The starting design is a nanobody that sits against a largely helical patch of a peptidase C39 domain-containing protein from the Patescibacteria group. Every structure and outcome here is computed, and no affinity has been measured.

Target: MRSVSQKDNLGCGIACIAFILKRDYLEISSVLGRFKANNEGFNCKELSEILYKFGFVYSYKYLRPHLKRGIYKNGVIVFVKRSKKYPSGHYLVRWNNLWMDPWINFLQNKKISEAKSCFRRRLPGMPIYGIFPSTERLV

Starting design: EVQLVESGGGLVQPGGSLTLSCAASGFTISRFVNAWYRQAPGKKRELVAFITAGGSTGYMDSVKGRFTISRDNAKNSVYLQMNSLRAEDTAVYYCAAFRPGSRDDSWGQGTLVTVSS

Folding the sequences together gives this model.
């Protein structure tokens, strides 16, 4: 699968959804709200509801220590805690033993127009929420 | 053989209405996400509206309240009702069917919509 770059300042969650759906970022964001993706962001509940609309059953959980072992499965989305490095937090999705990062160059370049995606081995911060796929899909 | 065939495009004045139709053959359209895309000259193709297998819909912001996607499972067809048309809606409109998480999309040939006075 190809990584998905976010095109809106708070669009990392939408980029993770587009990655799971195998759709382009602008394709998905155009029908989910570019204004919201740029100004508000999406919380875990909203992202799970969007996935449900597309037939993917997800649930979200605060990552107590015992749940952190479960984030290394394909399709798990994590929210990395707000910090000085990531003032709004950050979403990444697990795929093939890597993390798809919608804005891997954020720390070096904070211009959204130059945001690049890539796969990375380690999360860039502390994961505090996980959005977990069910083994069952809605048809 | 899998096919999607669009119809209903044409020339219409600003403020006018058109209904686009998309008839599917060779597969059951209701098992897929059914979508309308459009492409204006020199622009990238963009998703306009979708309807999922479960019946959930979504629309791009500029068409919300003006366009309505619907599906008739008995006719194996998807429709796009376009009201209050604007010059910016001028494009070739494509019907598509896809499963989320797959790259084997099915596409129609497109139908031209021209909005001009």
């Amino acid at each position: 699968m190809r990584s998905v770059s976010q095109k809106d300042n708070l669009g990392c969650g939408i980029a993770c959804i587009a990655f799971i759906l195998k759709r382009d970022y602008l394709e998905i964001s155009s029908v989910l709200g570019r204004f919201k993706a740029n100004n508000e962001g999406f919380n875990c509940k909203e992202l799970s509801e969007i996935l449900y609309k597309f037939g993917f059953v997800y649930s979200y959980k605060y990552l107590r220590p015992h749940l952190k072992r479960g984030i290394y499965k394909n399709g798990v989305i994590v929210f990395v805690k707000r910090s000085k490095k990531y003032p709004s937090g950050h979403y990444l999705v697990r795929w093939n033993n890597l993390w798809m990062d919608p804005w891997i160059n954020f720390l070096q370049n904070k211009k959204i127009s130059e945001a690049k995606s890539c796969f990375r081995r380690r999360l860039p911060g502390m994961p505090i929420y996980g959005i977990f796929p069910s083994t069952e899909r809605l048809v | 053989e899998v096919q999607l065939v669009e119809s209903g495009g044409g020339l219409v004045q600003p403020g006018g209405s058109l209904t686009l139709s998309c008839a599917a053959s060779g597969f059951t359209i209701s098992r897929f996400v059914n979508a309308w895309y459009r492409q204006a000259p020199g622009k990238k193709r963009e998703l306009v509206a979708f309807i999922t297998a479960g019946g959930s819909t979504g629309y791009m912001d500029s068409v919300k309240g003006r366009f309505t996607i619907s599906r008739d499972n008995a006719k194996n067809s998807v429709y796009l009702q376009m009201n209050s048309l604007r010059a910016e809606d001028t494009a070739v409109y494509y019907c598509a069917a896809f499963r989320p998480g797959s790259r084997d999309d099915s596409w129609g040939q497109g139908t031209l919509v021209t909005v001009s006075s």

Numbering runs sequentially along each chain, without an antibody scheme. The binder's framework residues Y37, L47 and M60 cover target E27, S30 and V31. Its CDR2 loop lies against target V31, K53 and F54, while CDR3 reaches target F54, F56 and the stretch from L21 to R23. All replacements are in the binder, and each mutant is compared with the working design, the best so far.

## Mutant 1

Do V33W and P100Y together weaken the interaction with the target?

Prediction: Yes, severely. Binder V33 in CDR1 grazes target F54, and P100 in CDR3 rests against target F54 and F56. Two large rings may crowd this spot, but the mutant cannot be placed reliably, and neither replacement can be blamed alone.

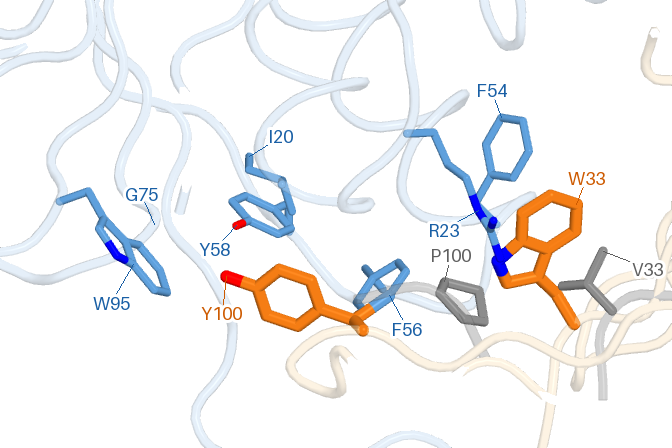
P100Y and V33W near target F54 and F56, with old side chains gray, new ones orange and target residues blue. The close-ups each come from a single predicted structure, whose polar contacts are dashed; the discussion ignores those that don't recur across predictions.

## Mutant 2

Would F50P with G101V be a gain or a loss for binding?

Prediction: A large loss. Binder F50 in CDR2 covers target V31 and F54, while the backbone of binder G101 hydrogen-bonds to target L21 and K22. No dependable complex emerges for the mutant. Proline removes an aromatic surface, and valine may distort CDR3.

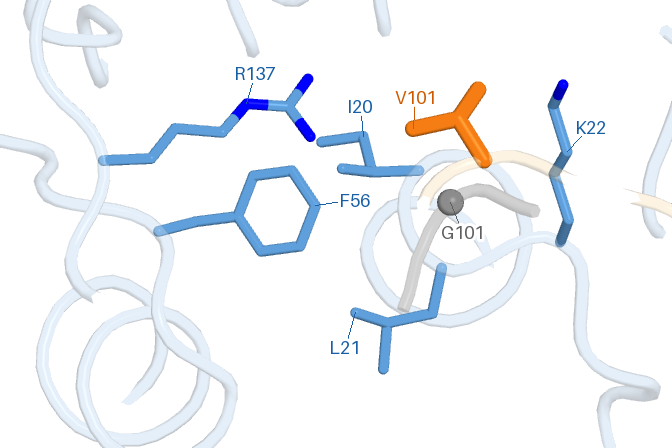
G101V overlaid on the working design's pose, near target L21 and K22.

## Mutant 3

In which direction does F98W push binding?

Prediction: Sharply upward. In CDR3, phenylalanine lies against target R23, whereas tryptophan keeps that contact and also reaches target F54. The larger ring probably bridges the arginine and the hydrophobic patch. F98W enters the working design.

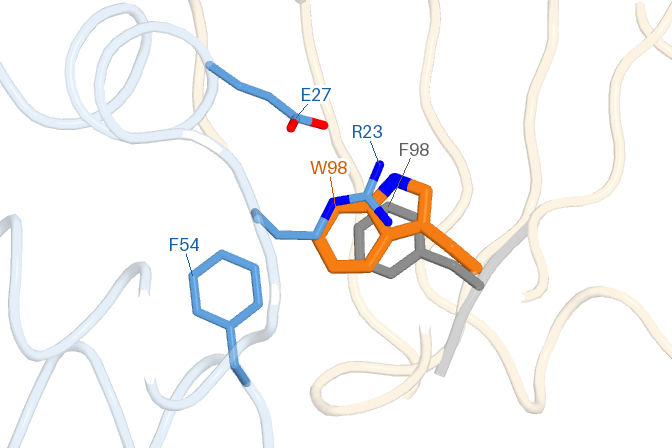
F98W beside target R23, E27 and F54.

## Mutant 4

Is the mutant carrying T52F and G101M worse at binding than the working design?

Prediction: Yes, far worse. Binder T52 in CDR2 hydrogen-bonds to the backbone of target K53 and touches target F54. Phenylalanine lacks the hydroxyl for that bond, and methionine may disturb the glycine's backbone bonds to target L21 and K22. Both explanations are tentative because the mutant's placement is uncertain.

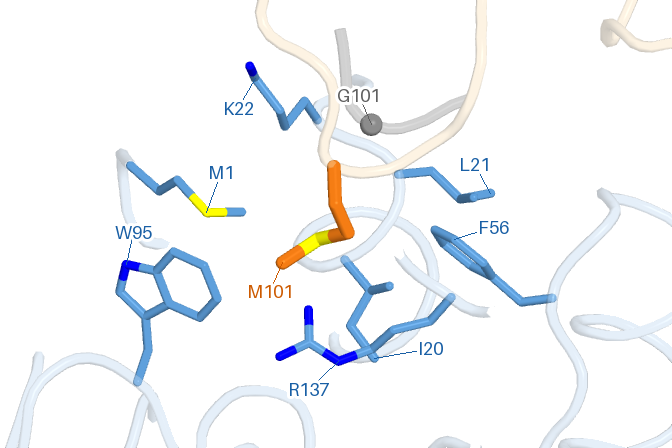
G101M with target residues including L21, K22 and F56.

## Mutant 5

Does S56T weaken the interaction?

Prediction: Yes, greatly. The CDR2 serine rests on target K53, but threonine only brushes target S30. The binder shifts, and its Y37 loses a hydrogen bond to target E27. A branched side chain may fit poorly here.

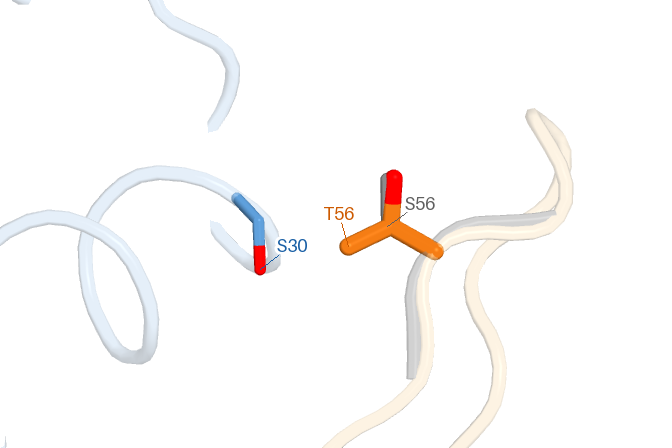
S56T near target S30, with the old binder overlaid on the new pose.

## Mutant 6

Would G54I with S56A be a gain or a loss for binding?

Prediction: A gain. In CDR2, glycine has no lasting contact, while isoleucine meets target Y52, K53 and L138. Alanine keeps serine's contact with target K53, and binder A53 picks up target V139. The added nonpolar packing probably helps, though the two contributions cannot be separated. Both replacements are carried forward.

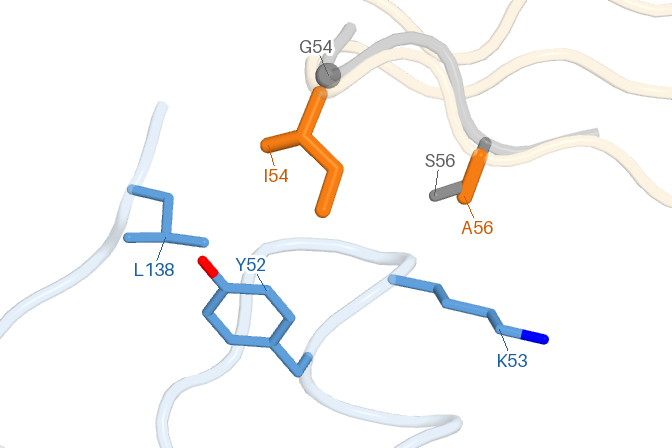
G54I and S56A with target Y52, K53 and L138.

## Mutant 7

In which direction does Y59F push binding?

Prediction: Nowhere much; it stays about level. Either ring only skims target S30 and V31, so this CDR2 hydroxyl seems dispensable. A backbone hydrogen bond from binder L47 to target S30 reappears without evident benefit. The working design keeps tyrosine.

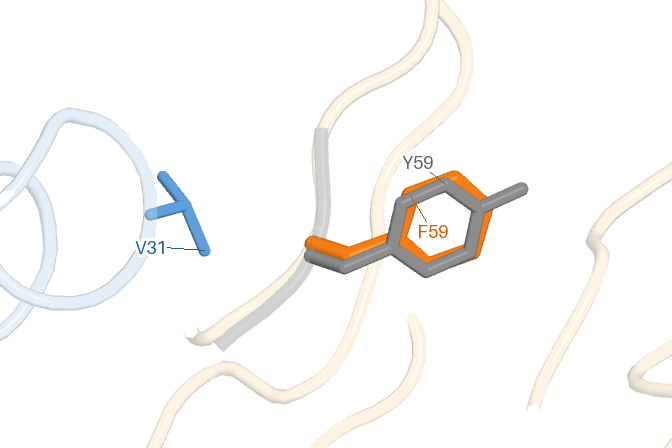
Y59F beside target V31.

## Mutant 8

Is the mutant with T52D and A56W a poorer binder than the working design?

Prediction: Yes, much poorer. Aspartate loses threonine's hydrogen bond to the target K53 backbone and most of its packing against target K53 and F54. Tryptophan reaches target L32 and F54 as well as K53, but binder V33 leaves target F54, and binder I54 leaves target Y52 and K53. The new charge, the bulk or both may unseat CDR2.

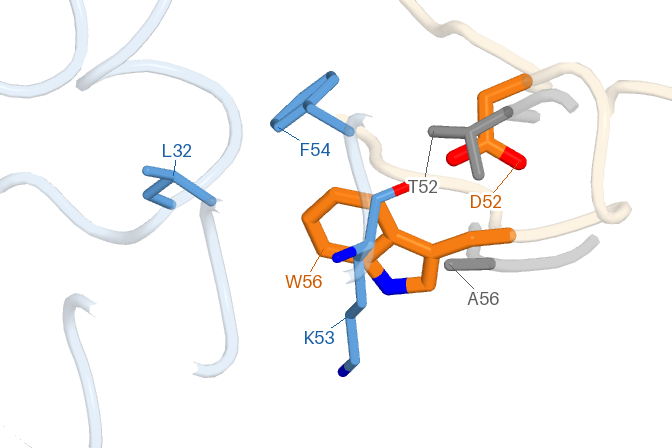
A56W and T52D with target L32, K53 and F54.

## Mutant 9

Does D105A weaken the interaction?

Prediction: No, it is essentially unaffected. The CDR3 aspartate forms a salt bridge with target R23, which alanine hardly reaches, while binder L47 regains its backbone bond to target S30. The bridge may be worth little overall, since pairing charges costs them contact with water. Alanine is not adopted.

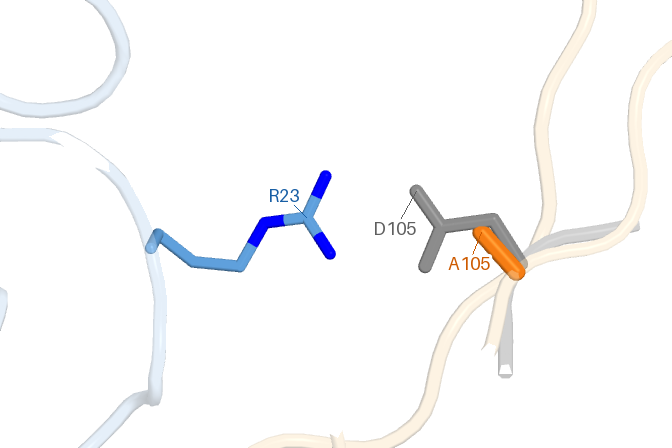
D105A beside target R23.

## Mutant 10

Would A56L be a gain or a loss for binding?

Prediction: A loss. Leucine keeps alanine's contact with target K53 and adds target Y52, but binder I54 loses its hold on K53. The two binder side chains may compete for room. Binder R103 is no longer close to the like-charged target R2, which apparently does not compensate.

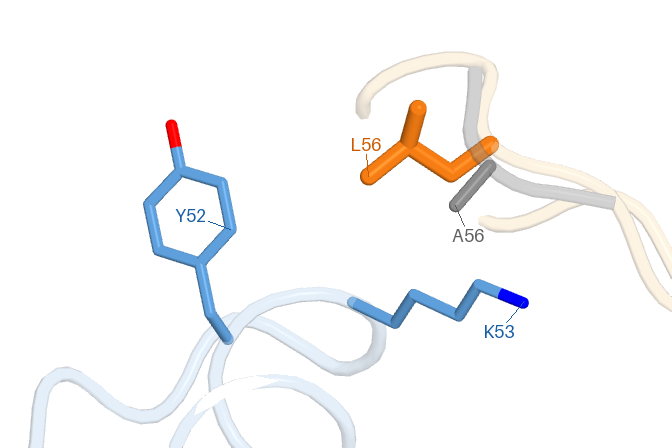
A56L with target Y52 and K53.

## Mutant 11

Which way does D105S push binding?

Prediction: Upward. Serine trades the salt bridge to target R23 for a hydrogen bond. Binder L47 recovers its backbone bond to target S30 and binder R103 settles against target R2, although binder A53 leaves target V139. Since alanine makes no difference here, a small, uncharged hydrogen-bonding partner may suit the arginine best. D105S joins the working design.

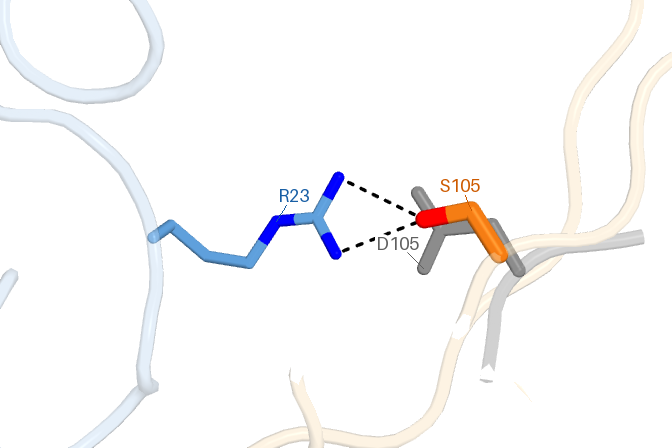
D105S beside target R23.

## Mutant 12

Is the A56R mutant worse at binding than the working design?

Prediction: Yes, by a wide margin. Alanine sits against target K53, whereas arginine finds no stable partner. Its length fits the trouble seen with other larger residues here, and a positive charge beside lysine may add to it.

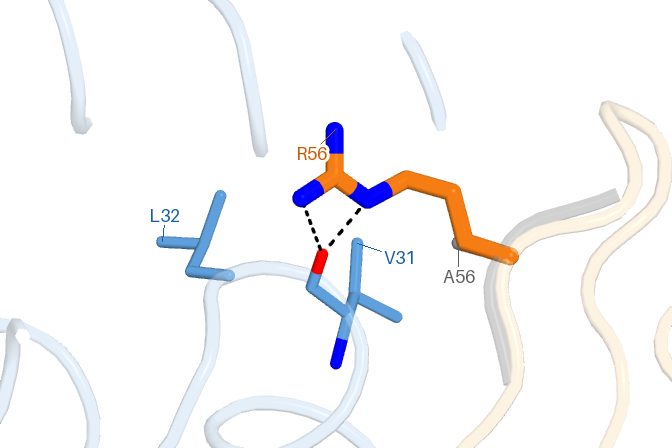
A56R near target V31 and L32, with the old binder overlaid on the new pose.

## Mutant 13

Do I29L and D104L weaken the interaction?

Prediction: No, it is about the same. Binder position 29 in CDR1 has no persistent target contact with either residue, and position 104 in CDR3 only grazes target R23 before and after. Both seem peripheral, and neither replacement is kept.

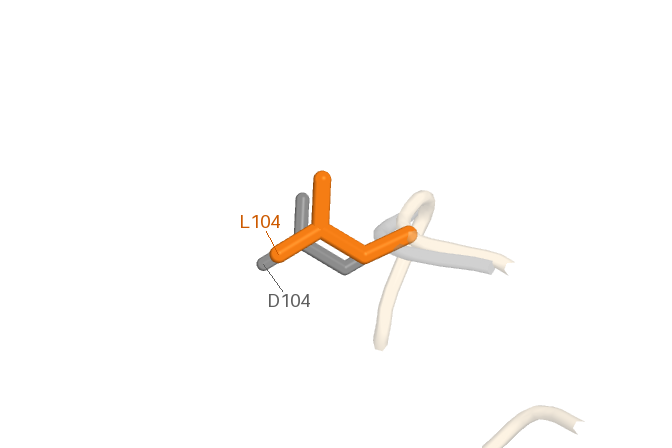
D104L, with no target residue near enough to draw.

## Mutant 14

Would F50V with Y59M be a gain or a loss for binding?

Prediction: A loss. Phenylalanine spans target V31 and F54, while valine scarcely reaches V31. Methionine, like tyrosine, stays at the fringe of target S30 and V31. Lost aromatic packing at binder position 50 is a plausible cause, although neither replacement is tested alone.

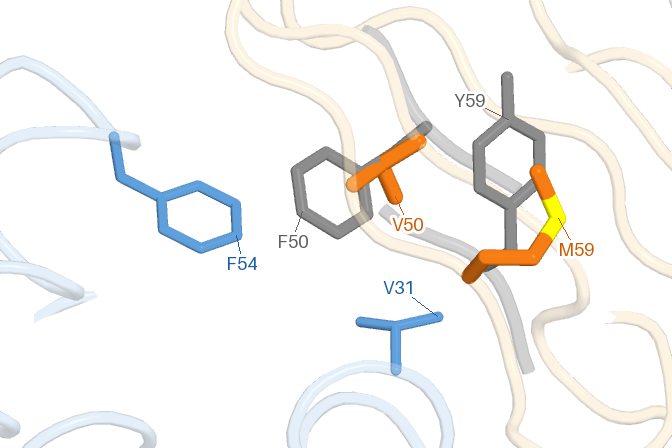
F50V and Y59M with target V31 and F54.

## Mutant 15

In which direction does W98D push binding?

Prediction: Steeply downward. In the working design, tryptophan lies across target R23, I28 and F54, and with aspartate no trustworthy arrangement is found. An acid could in principle pair with arginine, but it probably cannot replace the broad ring over the hydrophobic residues.

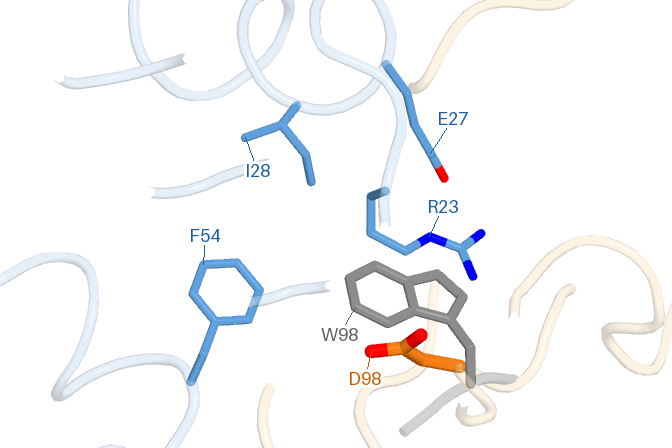
W98D overlaid on the working design's pose, with target R23, E27, I28 and F54.

## The design and its target

The best design overall carries G54I, S56A, F98W and D105S. It is predicted to bind far better than the start, and its interface is modelled with confidence.

Final design: EVQLVESGGGLVQPGGSLTLSCAASGFTISRFVNAWYRQAPGKKRELVAFITAIGATGYMDSVKGRFTISRDNAKNSVYLQMNSLRAEDTAVYYCAAWRPGSRDSSWGQGTLVTVSS

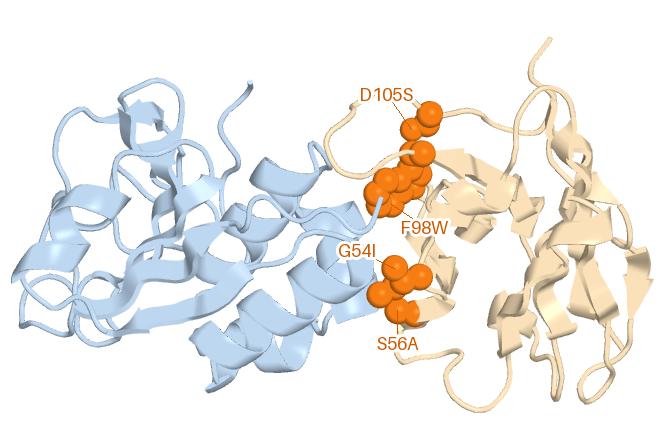
The whole final complex, with the target pale blue, the binder pale orange and side chains that differ from the start as orange spheres.

The predictions favor a binder that surrounds target F54 with largely nonpolar surface, supplied by V33, F50, T52, W98 and P100. The clearest single preference is for tryptophan at 98. Beside target K53, they favor the hydrogen bond from binder T52 and a hydrophobic I54 paired with a small A56.

In CDR3, they favor serine at 105 facing target R23, and keeping G101, whose backbone bonds to target L21 and K22, though it is only ever replaced alongside another residue. Binder Y37 and L47 hold the target helix around E27 and V31, and binder R103 rests on target R2 and K22, but alternatives to these are untested.

The predictions weigh against branched or bulky residues at binder position 56 and an acid at 98. Less certainly, because the evidence comes from paired replacements, they also weigh against removing the aromatic ring at 50, losing the hydroxyl at 52, or placing large rings at both 33 and 100.